# Mutating an antibody against a Paenibacillus anti-anti-sigma factor

The target is an anti-anti-sigma factor from Paenibacillus: MHLQVETVFEESEYTIMLKGLVDYSTIDQFSFHPPEQTSQITLDLSEVEFIDSTGIGTILSVIHYAGERQIGVEFEGLNDATQELFETLGVFKIMEALLRERC

The starting antibody Fv, numbered sequentially along its heavy (H:) and light (L:) chains: VH: QVQLQQSGPGLVKPSQTLSLTCGISGDSISNILYAWNWLRQSPSRGLEWLGRTYYLSEWRNDYAVSMKSRITINPDTSRNQFSLQLNSVTPEDTAVYYCARLKRQWFAAGGGRIDVWGRGTLVTVSS VL: QSVLTQPPSASGTPGQRVTISCSGSSSIIERTEVNWYQQVPGKPPKLLIYYDNRRASGVSDRFSGSKSGTSASLAISGLQSEDEADYYCEAYDSSLGEIVFGGGTKLTVL

Folding the sequences together gives this model.
Amino acid sequence: MHLQVETVFEESEYTIMLKGLVDYSTIDQFSFHPPEQTSQITLDLSEVEFIDSTGIGTILSVIHYAGERQIGVEFEGLNDATQELFETLGVFKIMEALLRERC
Amino acid sequence: QVQLQQSGPGLVKPSQTLSLTCGISGDSISNILYAWNWLRQSPSRGLEWLGRTYYLSEWRNDYAVSMKSRITINPDTSRNQFSLQLNSVTPEDTAVYYCARLKRQWFAAGGGRIDVWGRGTLVTVSS
Amino acid sequence: QSVLTQPPSASGTPGQRVTISCSGSSSIIERTEVNWYQQVPGKPPKLLIYYDNRRASGVSDRFSGSKSGTSASLAISGLQSEDEADYYCEAYDSSLGEIVFGGGTKLTVL
């Protein structure tokens, strides 16, 4: 019943692998400190067992960081349940709005 | 592993409609991380992107400007496949046609990369 | 007439390094990211390099990509006979909403 956060930085790509529970009970275990030279962030959700709206809020903070700095973002392992939660909370609409505002 | 299986006739007469289908195995066509593309390749024009379909809150299409008047790309979620229809073909539409999956990227201007290709289907437009 | 310009051919001897250029307008090459595809005769294209300089999964570190200004380059070091193929650059034209390809470069290993 834990969150494991593994990060890899290689050739300006910062990969964040989330494993286990991403929710109100585990969110204090999440930290996000990309190097200054980061040009790509990859969020790997393939090992996420459960995520709630608090967990989505943490993902949105990463998205805001990237959007403010025009750092490319990809996702890995977005299962159907997580995709549905992203759509319900408007995650991709927020991402599109951030892109338009920075033009 | 994601695989793309193309099907459709290899011979089409001038003025008719070219129709191809691409089946997807190993992923859902509704996966919002991806876009589903049609391309073609000929000796005279090389590799050309024709258009794509993808889901983002709703189904959307992007078409190459040169193709807009003749092309339709449709998803079929119940069969996990997508189609190409190209109307009013001429011999200049003779090419190898590919379906392909694009992995999406946000906030960078490039918009992604084509990471899976179908095997290709030669379509000859001839009387 | 391709938006992206590549030399039509390139050649090298086994063990050598070869580079393939891809040039275009600043609105495309400088503002967007360049992808590279390898096409062995009789097969579909295969993603080789993406986002200017990242190798696709399973691609040898002999392949590298770079970009400077309005020009992108694919470099192949330690040239081998199986590298003989066509190579295409690709970029996104955000003003038209289109994916565009270079004309391709036929690499011959002498």
């Amino acid at each position: 019943m834990h969150l494991q956060v593994e990060t890899v930085f290689e050739e300006s790509e910062y990969t964040i692998m989330l494993k286990g529970l991403v929710d109100y009970s585990t969110i204090d275990q999440f930290s996000f400190h990309p190097p200054e030279q980061t040009s790509q962030i990859t969020l790997d959700l393939s090992e996420v067992e459960f995520i709630d709206s608090t967990g989505i809020g943490t993902i949105l903070s990463v998205i805001h960081y990237a959007g403010e700095r025009q750092i490319g973002v990809e996702f890995e392992g977005l299962n159907d349940a997580t995709q549905e939660l992203f759509e319900t909370l408007g995650v991709f609409k927020i991402m599109e709005a951030l892109l338009r505002e920075r033009c | 592993q994601v695989q793309l299986q193309q099907s459709g006739p290899g011979l089409v007469k001038p003025s008719q409609t070219l129709s191809l289908t691409c089946g997807i195995s190993g992923d859902s066509i509704s996966n919002i991380l991806y876009a589903w593309n049609w391309l073609r390749q000929s000796p005279s024009r090389g590799l050309e992107w024709l258009g794509r379909t993808y889901y983002l809150s709703e189904w959307r299409n992007d078409y190459a400007v040169s193709m807009k008047s003749r092309i339709t790309i449709n998803p079929d979620t119940s069969r996990n496949q997508f189609s190409l229809q190209l109307n009013s073909v001429t011999p200049e539409d003779t090419a190898v046609y590919y379906c392909a999956r694009l992995k999406r990227q946000w906030f960078a201007a490039g918009g992604g990369r084509i990471d899976v290709w179908g095997r290709g289907t030669l379509v000859t437009v001839s009387s | 007439q391709s938006v992206l310009t590549q030399p039509p051919s390139a050649s090298g001897t086994p063990g050598q390094r070869v580079t393939i250029s891809c040039s275009g307008s600043s609105s495309i090459i400088e503002r967007t990211e360049v992808n590279w595809y390898q096409q062995v005769p009789g097969k579909p294209p295969k993603l080789l390099i993406y986002y200017d300089n990242r190798r696709a999964s399973g691609v040898s570190d002999r392949f590298s990509g770079s970009k400077s200004g309005t020009s992108a380059s694919l470099a192949i070091s330690g040239l081998q006979s199986e590298d003989e193929a066509d190579y295409y650059c690709e970029a996104y034209d955000s003003s038209l909403g289109e994916i565009v390809f270079g004309g391709g470069t036929k690499l011959t290993v002498l």

All structures and binding effects here come from computation, not measurement.

## CDR-H3 and its neighbours

Q: H:Trp106 packs against the target's Phe75, Phe92 and Met95 (target residues carry no prefix). Should mutating H:tryptophan 106 to leucine make binding worse than the baseline, our best design so far?

A: Yes, predicted binding is worse. Leucine keeps a backbone hydrogen bond to Val73 but loses that packing, probably because it cannot span the hydrophobic patch.

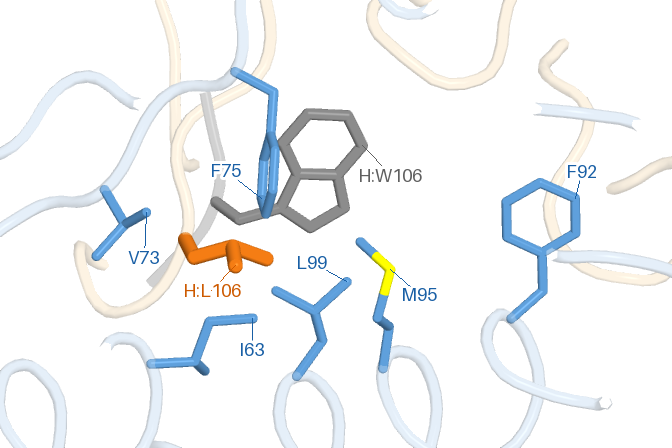
H:tryptophan 106 (gray) to leucine (orange), with target residues including Phe75, Phe92 and Met95 in blue. These views use one predicted model apiece and draw its polar contacts as dashes; the discussion ignores those that don't recur across predictions.

Q: H:Asn31 grazes Gln83, H:Lys103 salt-bridges Glu74 and Glu76, and H:Gln105 hydrogen-bonds Gln40. Do H:asparagine 31 to aspartate, H:lysine 103 to leucine and H:glutamine 105 to arginine reduce affinity?

A: Yes, predicted affinity falls sharply. No reliable pose emerges, though losing lysine's charge pairing may contribute.

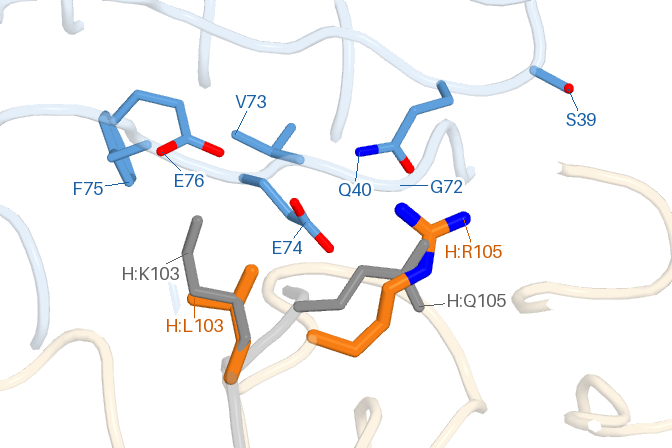
H:glutamine 105 to arginine and H:lysine 103 to leucine, overlaid on the earlier pose near Gln40, Glu74 and Glu76.

Q: H:Arg113 salt-bridges Glu74. Would ordering H:arginine 113 to isoleucine give us a better binder?

A: No, a far worse one is predicted. Its placement is uncertain, but this lone mutation suggests that pairing with Glu74 matters.

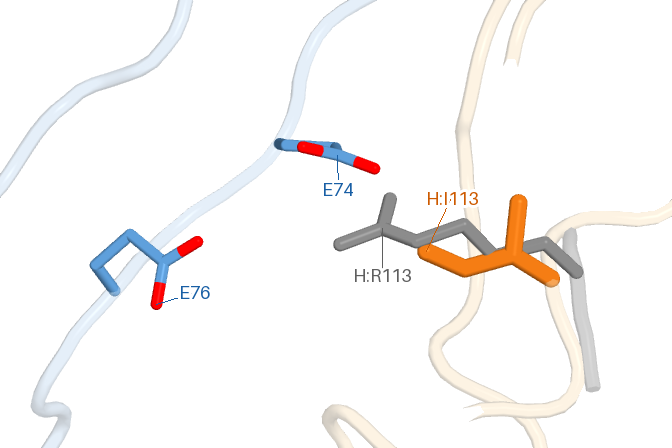
H:arginine 113 to isoleucine near Glu74 and Glu76.

Q: H:Leu56 touches Phe92 and Glu96, H:Arg113 pairs with Glu74, and L:Arg54 contacts Glu11, Ser39 and Gln40. Are H:leucine 56 to tyrosine, H:arginine 113 to tyrosine and L:arginine 54 to proline expected to increase affinity?

A: No, a large decrease is expected. No dependable structure results, but removing positive charges beside glutamates plausibly hurts.

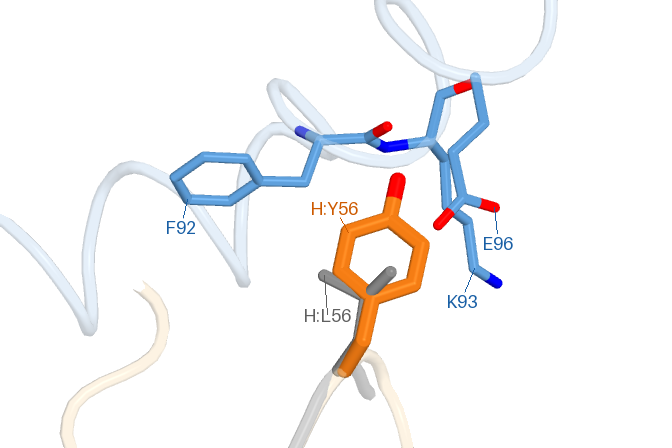
H:leucine 56 to tyrosine, overlaid on the earlier pose near Phe92, Lys93 and Glu96.

Q: H:Leu56 and H:Trp106 both meet Phe92, while H:Ala108 brushes Gly72. Should H:leucine 56 to glycine, H:tryptophan 106 to glutamate and H:alanine 108 to glutamate weaken binding?

A: Yes, modelled binding is far weaker. Both glutamates touch Leu99 and H:Glu106 salt-bridges Arg102, apparently a poor exchange for hydrophobic packing around Phe92.

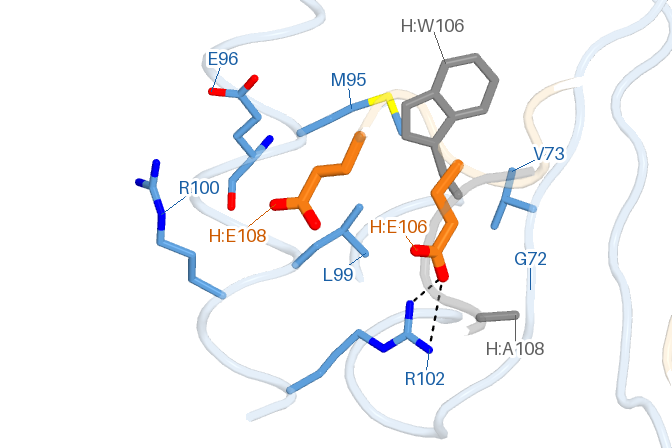
H:tryptophan 106 and H:alanine 108 to glutamate near Leu99 and Arg102.

Q: H:Lys103 and H:Arg113 pair with Glu74, and H:Ala108 skims Gly72. Do H:lysine 103 to threonine, H:alanine 108 to glycine and H:arginine 113 to methionine reduce affinity?

A: Yes, computed affinity drops. The antibody docks differently, with H:Thr103 and H:Met113 against Tyr24, perhaps because its charged anchors are gone.

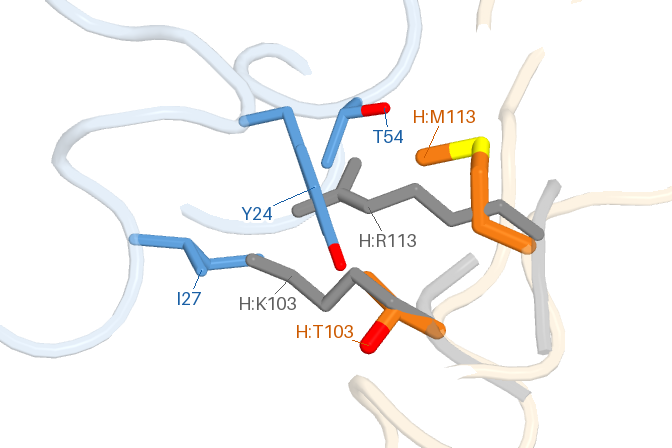
H:lysine 103 to threonine and H:arginine 113 to methionine near Tyr24, with the old binder overlaid on the new pose.

## CDR-H1 and the surrounding loops

Q: The backbone of H:Ser30 hydrogen-bonds Gln83. Would H:serine 30 to glycine give us a better binder?

A: No, an equivalent one is predicted, so serine stays. The bond persists, as it needs no side chain.

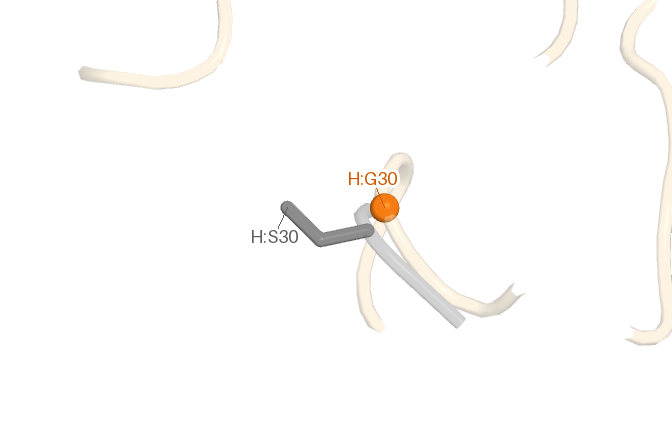
H:serine 30 to glycine, with no target residue close enough to draw.

Q: H:Ser30 and H:Asn31 sit by Gln83, and H:Arg113 by Glu74. Are H:serine 30 to alanine, H:asparagine 31 to histidine and H:arginine 113 to glutamine expected to increase affinity?

A: No, a steep decrease is expected. The pose is unresolved, and arginine's lost salt bridge is one suspect.

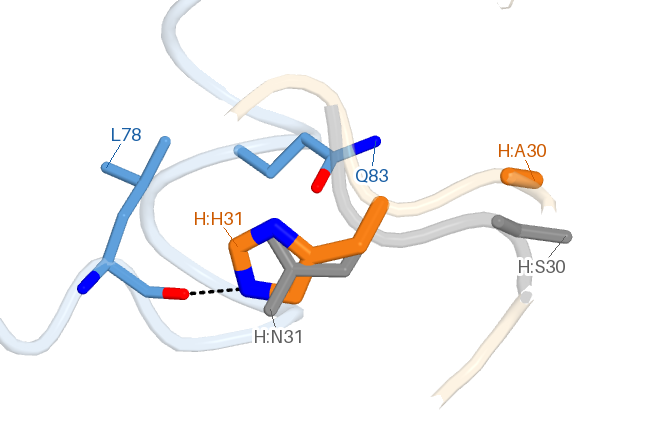
H:asparagine 31 to histidine and H:serine 30 to alanine near Leu78 and Gln83.

Q: H:Ile32 and H:Leu33 lie against Leu78, and H:Leu56 against Phe92. Should H:isoleucine 32 to leucine, H:leucine 33 to aspartate and H:leucine 56 to glycine weaken binding?

A: Yes, predicted binding is far weaker. New contacts cannot be trusted, but aspartate probably suits this oily surface poorly.

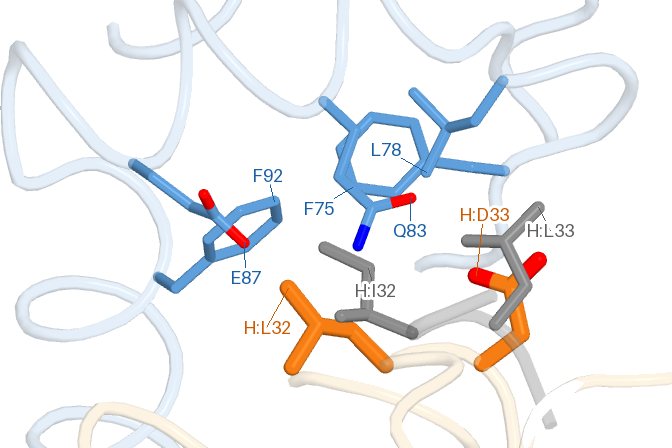
H:isoleucine 32 to leucine and H:leucine 33 to aspartate near Phe75, Leu78 and Phe92.

## CDR-L2 and the heavy-chain loops

Q: H:Arg113 and L:Tyr51 engage Glu74, while L:Arg54 hydrogen-bonds Glu11 and Ser39. Do H:arginine 113 to tyrosine, L:tyrosine 51 to histidine and L:arginine 54 to lysine reduce affinity?

A: Yes, modelled affinity declines. L:Lys54 reaches Glu10, Glu11 and Glu13, but L:His51 loses Glu74. H:Tyr113 hydrogen-bonds that glutamate, probably an incomplete substitute for a salt bridge.

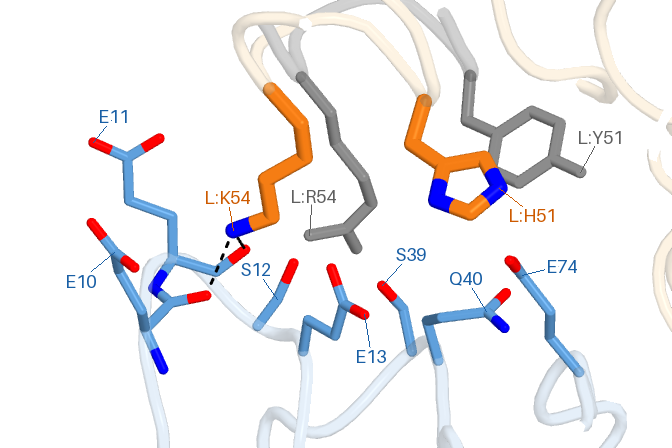
L:arginine 54 to lysine and L:tyrosine 51 to histidine near Glu11, Gln40 and Glu74.

Q: H:Asn31 grazes Gln83, H:Trp106 covers the hydrophobic patch, and L:Arg55 brushes Glu11. Would H:asparagine 31 to histidine, H:tryptophan 106 to tyrosine and L:arginine 55 to tyrosine give us a better binder?

A: No, a worse one is predicted. H:His31 gains Leu78, but H:Tyr106 loses Phe92 and L:Tyr55 makes no lasting contact. Tyrosine's hydroxyl may be unwelcome in the patch.

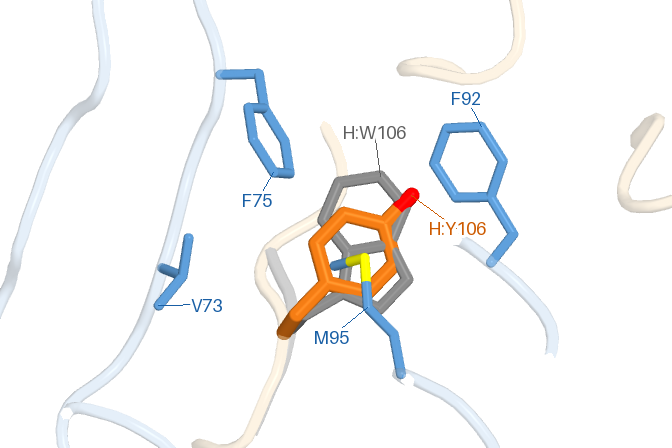
H:tryptophan 106 to tyrosine near Phe75, Phe92 and Met95.

Q: H:Ser30 bonds to Gln83, H:Ala108 skims Gly72, and H:Arg113 pairs with Glu74. Are H:serine 30 to threonine, H:alanine 108 to leucine and H:arginine 113 to methionine expected to increase affinity?

A: No, a large decrease is expected. There is no reliable pose to inspect, but the loss fits the other rounds that replace H:Arg113.

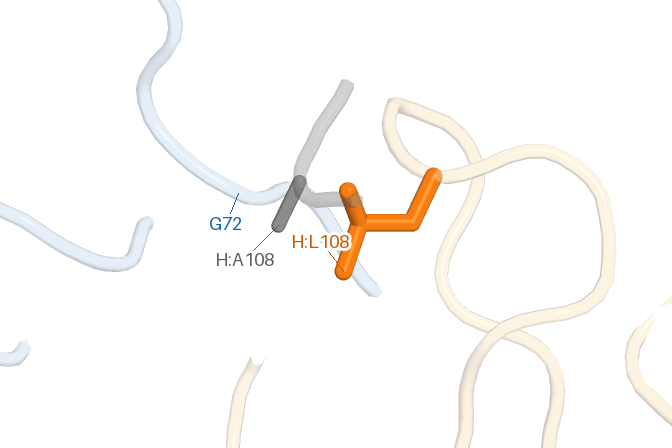
H:alanine 108 to leucine, overlaid on the earlier pose near Gly72.

## Around Gln83 and Gln40

Q: The baseline is still the starting design, where H:Ile32 touches Leu78, Gln83 and Phe92. Should H:isoleucine 32 to valine weaken binding?

A: No, predicted binding improves, making this the baseline. Valine gives up Leu78 but keeps the rest, and H:Ser57 gains a hydrogen bond to Glu87. A smaller side chain may let neighbouring loops settle better.

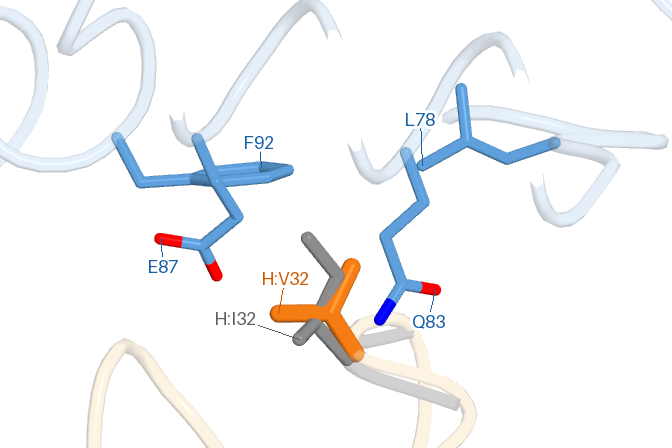
H:isoleucine 32 to valine near Leu78, Gln83 and Phe92.

Q: H:Gln105 hydrogen-bonds Gln40, L:Tyr51 hydrogen-bonds Glu74, and L:Arg55 now salt-bridges Glu11. Do H:glutamine 105 to leucine, L:tyrosine 51 to phenylalanine and L:arginine 55 to asparagine reduce affinity?

A: Yes, computed affinity falls. H:Leu105 and L:Phe51 still rest against Gln40, but those polar bonds vanish, which likely explains the loss.

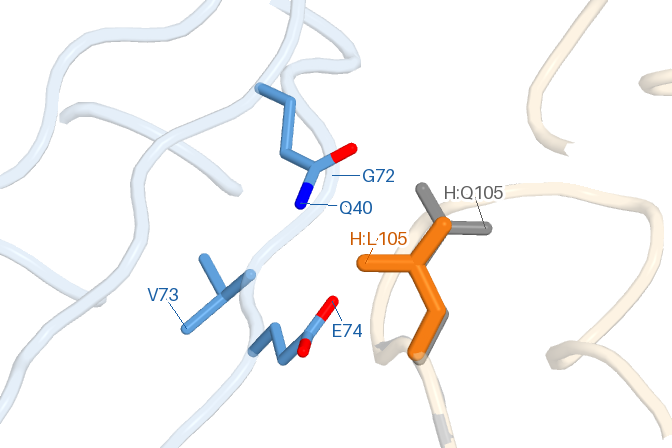
H:glutamine 105 to leucine near Gln40 and Glu74.

Q: H:Asn31 grazes Gln83, H:Val32 meets Gln83 and Phe92, and H:Ala109 has no stable contact. Would H:asparagine 31 to serine, H:valine 32 to alanine and H:alanine 109 to glycine give us a better binder?

A: Yes, a better one is predicted, and all three mutations join the baseline. The contacts stay the same, leaving the gain unexplained.

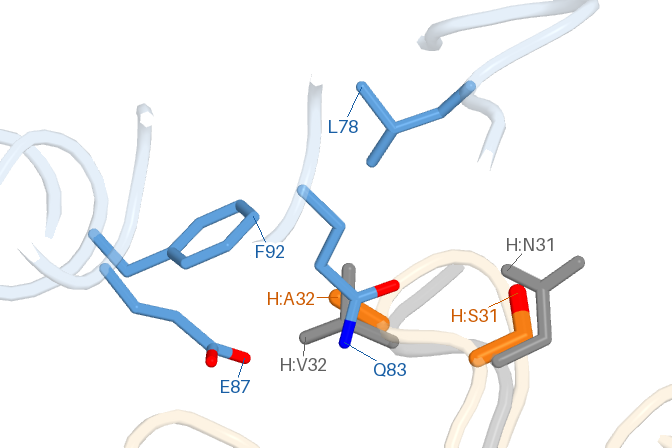
H:valine 32 to alanine and H:asparagine 31 to serine near Gln83 and Phe92.

## The CDR-H3 tip and its surroundings

Q: H:Tyr55 and H:Ser57 lightly touch Glu87, while H:Phe107 nestles among Ile63, Ala66, Gly67, Val73, Met95 and Leu98. Are H:tyrosine 55 to isoleucine, H:serine 57 to alanine and H:phenylalanine 107 to valine expected to increase affinity?

A: No, little change is expected, and the baseline stands. H:Val107 loses Ile63 and Gly67, perhaps offset by its backbone bond to Leu99 and by H:Ala108 reaching Gln70 and Ile71.

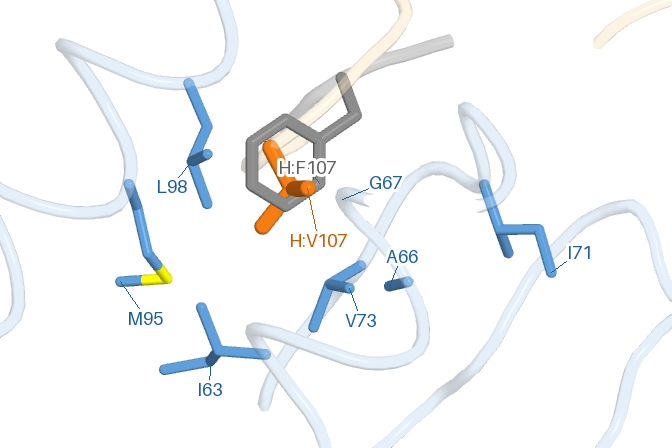
H:phenylalanine 107 to valine near Ile63, Ala66 and Met95.

Q: H:Ala32 meets Gln83 and Phe92, H:Gln105 bonds to Gln40, and L:Arg54 to Glu11 and Ser39. Should H:alanine 32 to isoleucine, H:glutamine 105 to leucine and L:arginine 54 to lysine weaken binding?

A: Yes, modelled binding is far weaker. H:Ile32 regains Leu78, but the hydrogen bonds to Gln40 and Ser39 disappear. Restored bulk and lost bonds may both contribute.

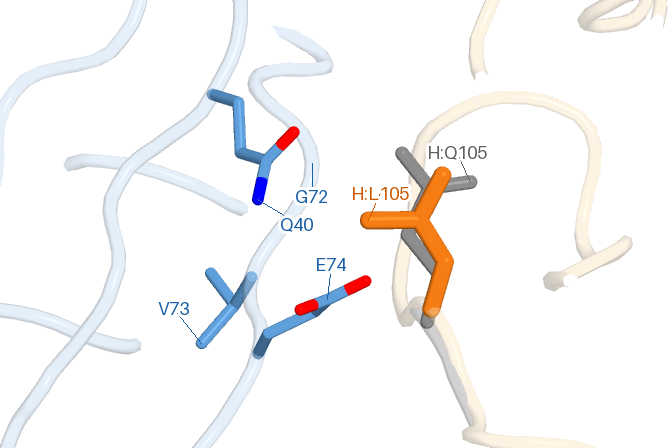
H:glutamine 105 to leucine beside Gln40, Gly72 and Glu74.

Q: H:Trp106 covers Phe75, Phe92 and Met95, H:Phe107 fills the pocket by Ile63, and H:Gly109 lacks a steady partner. Do H:tryptophan 106 to phenylalanine, H:phenylalanine 107 to leucine and H:glycine 109 to aspartate reduce affinity?

A: No, predicted affinity rises, and all three are kept. H:Phe106 preserves tryptophan's contacts, H:Leu107 stays in the pocket and adds a backbone bond to Arg102, and H:Asp109 brushes Leu99. A slimmer hydrophobic tip may fit better, though no mutation is tested alone.

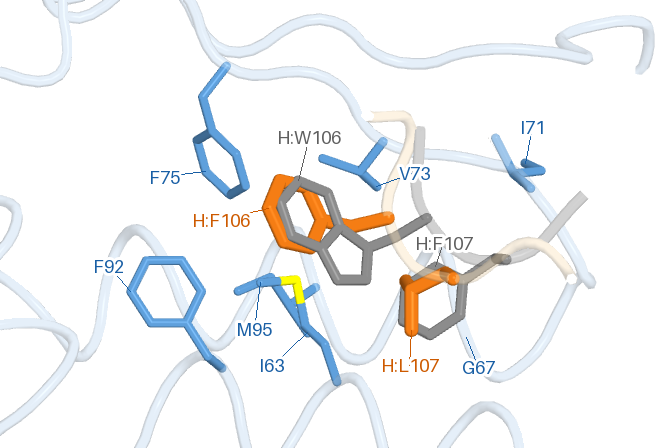
H:phenylalanine 107 to leucine and H:tryptophan 106 to phenylalanine near Ile63, Phe75 and Met95.

## The whole interface

The best design overall, predicted to bind far better than the start: VH: QVQLQQSGPGLVKPSQTLSLTCGISGDSISSALYAWNWLRQSPSRGLEWLGRTYYLSEWRNDYAVSMKSRITINPDTSRNQFSLQLNSVTPEDTAVYYCARLKRQFLADGGGRIDVWGRGTLVTVSS VL: QSVLTQPPSASGTPGQRVTISCSGSSSIIERTEVNWYQQVPGKPPKLLIYYDNRRASGVSDRFSGSKSGTSASLAISGLQSEDEADYYCEAYDSSLGEIVFGGGTKLTVL

It carries the new residues H:Ser31, H:Ala32, H:Phe106, H:Leu107 and H:Asp109.

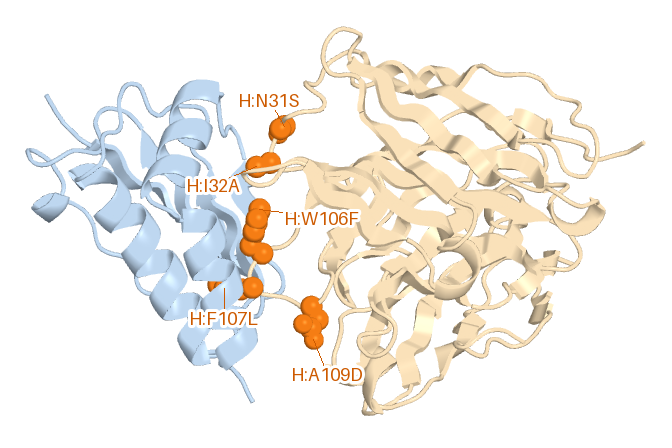
The final complex, with the target pale blue, the binder pale orange and the changed side chains as orange spheres.

The predictions favor positive charge facing Glu74 and Glu76. H:Arg113 has the clearest support, since replacing it alone is costly, while H:Lys103 is only changed alongside other residues. They also favor a nonpolar aromatic ring at H:106, with its backbone bonded to Val73, and a hydrophobic side chain at H:107, which need not be aromatic.

Around this core, the favored designs have a small nonpolar residue at H:32 and keep H:Leu33 and H:Leu56 against Phe75, Leu78 and Phe92. They retain hydrogen bonding from H:Gln105 and L:Tyr51, and place L:Arg54 and L:Arg55 by the acidic stretch around Glu11.

The predictions argue against removing the charged anchors or the ring at H:106. Judging from combined mutations, they also discourage putting acids on the hydrophobic patch or trading the hydrogen bonds around Gln40 for packing alone.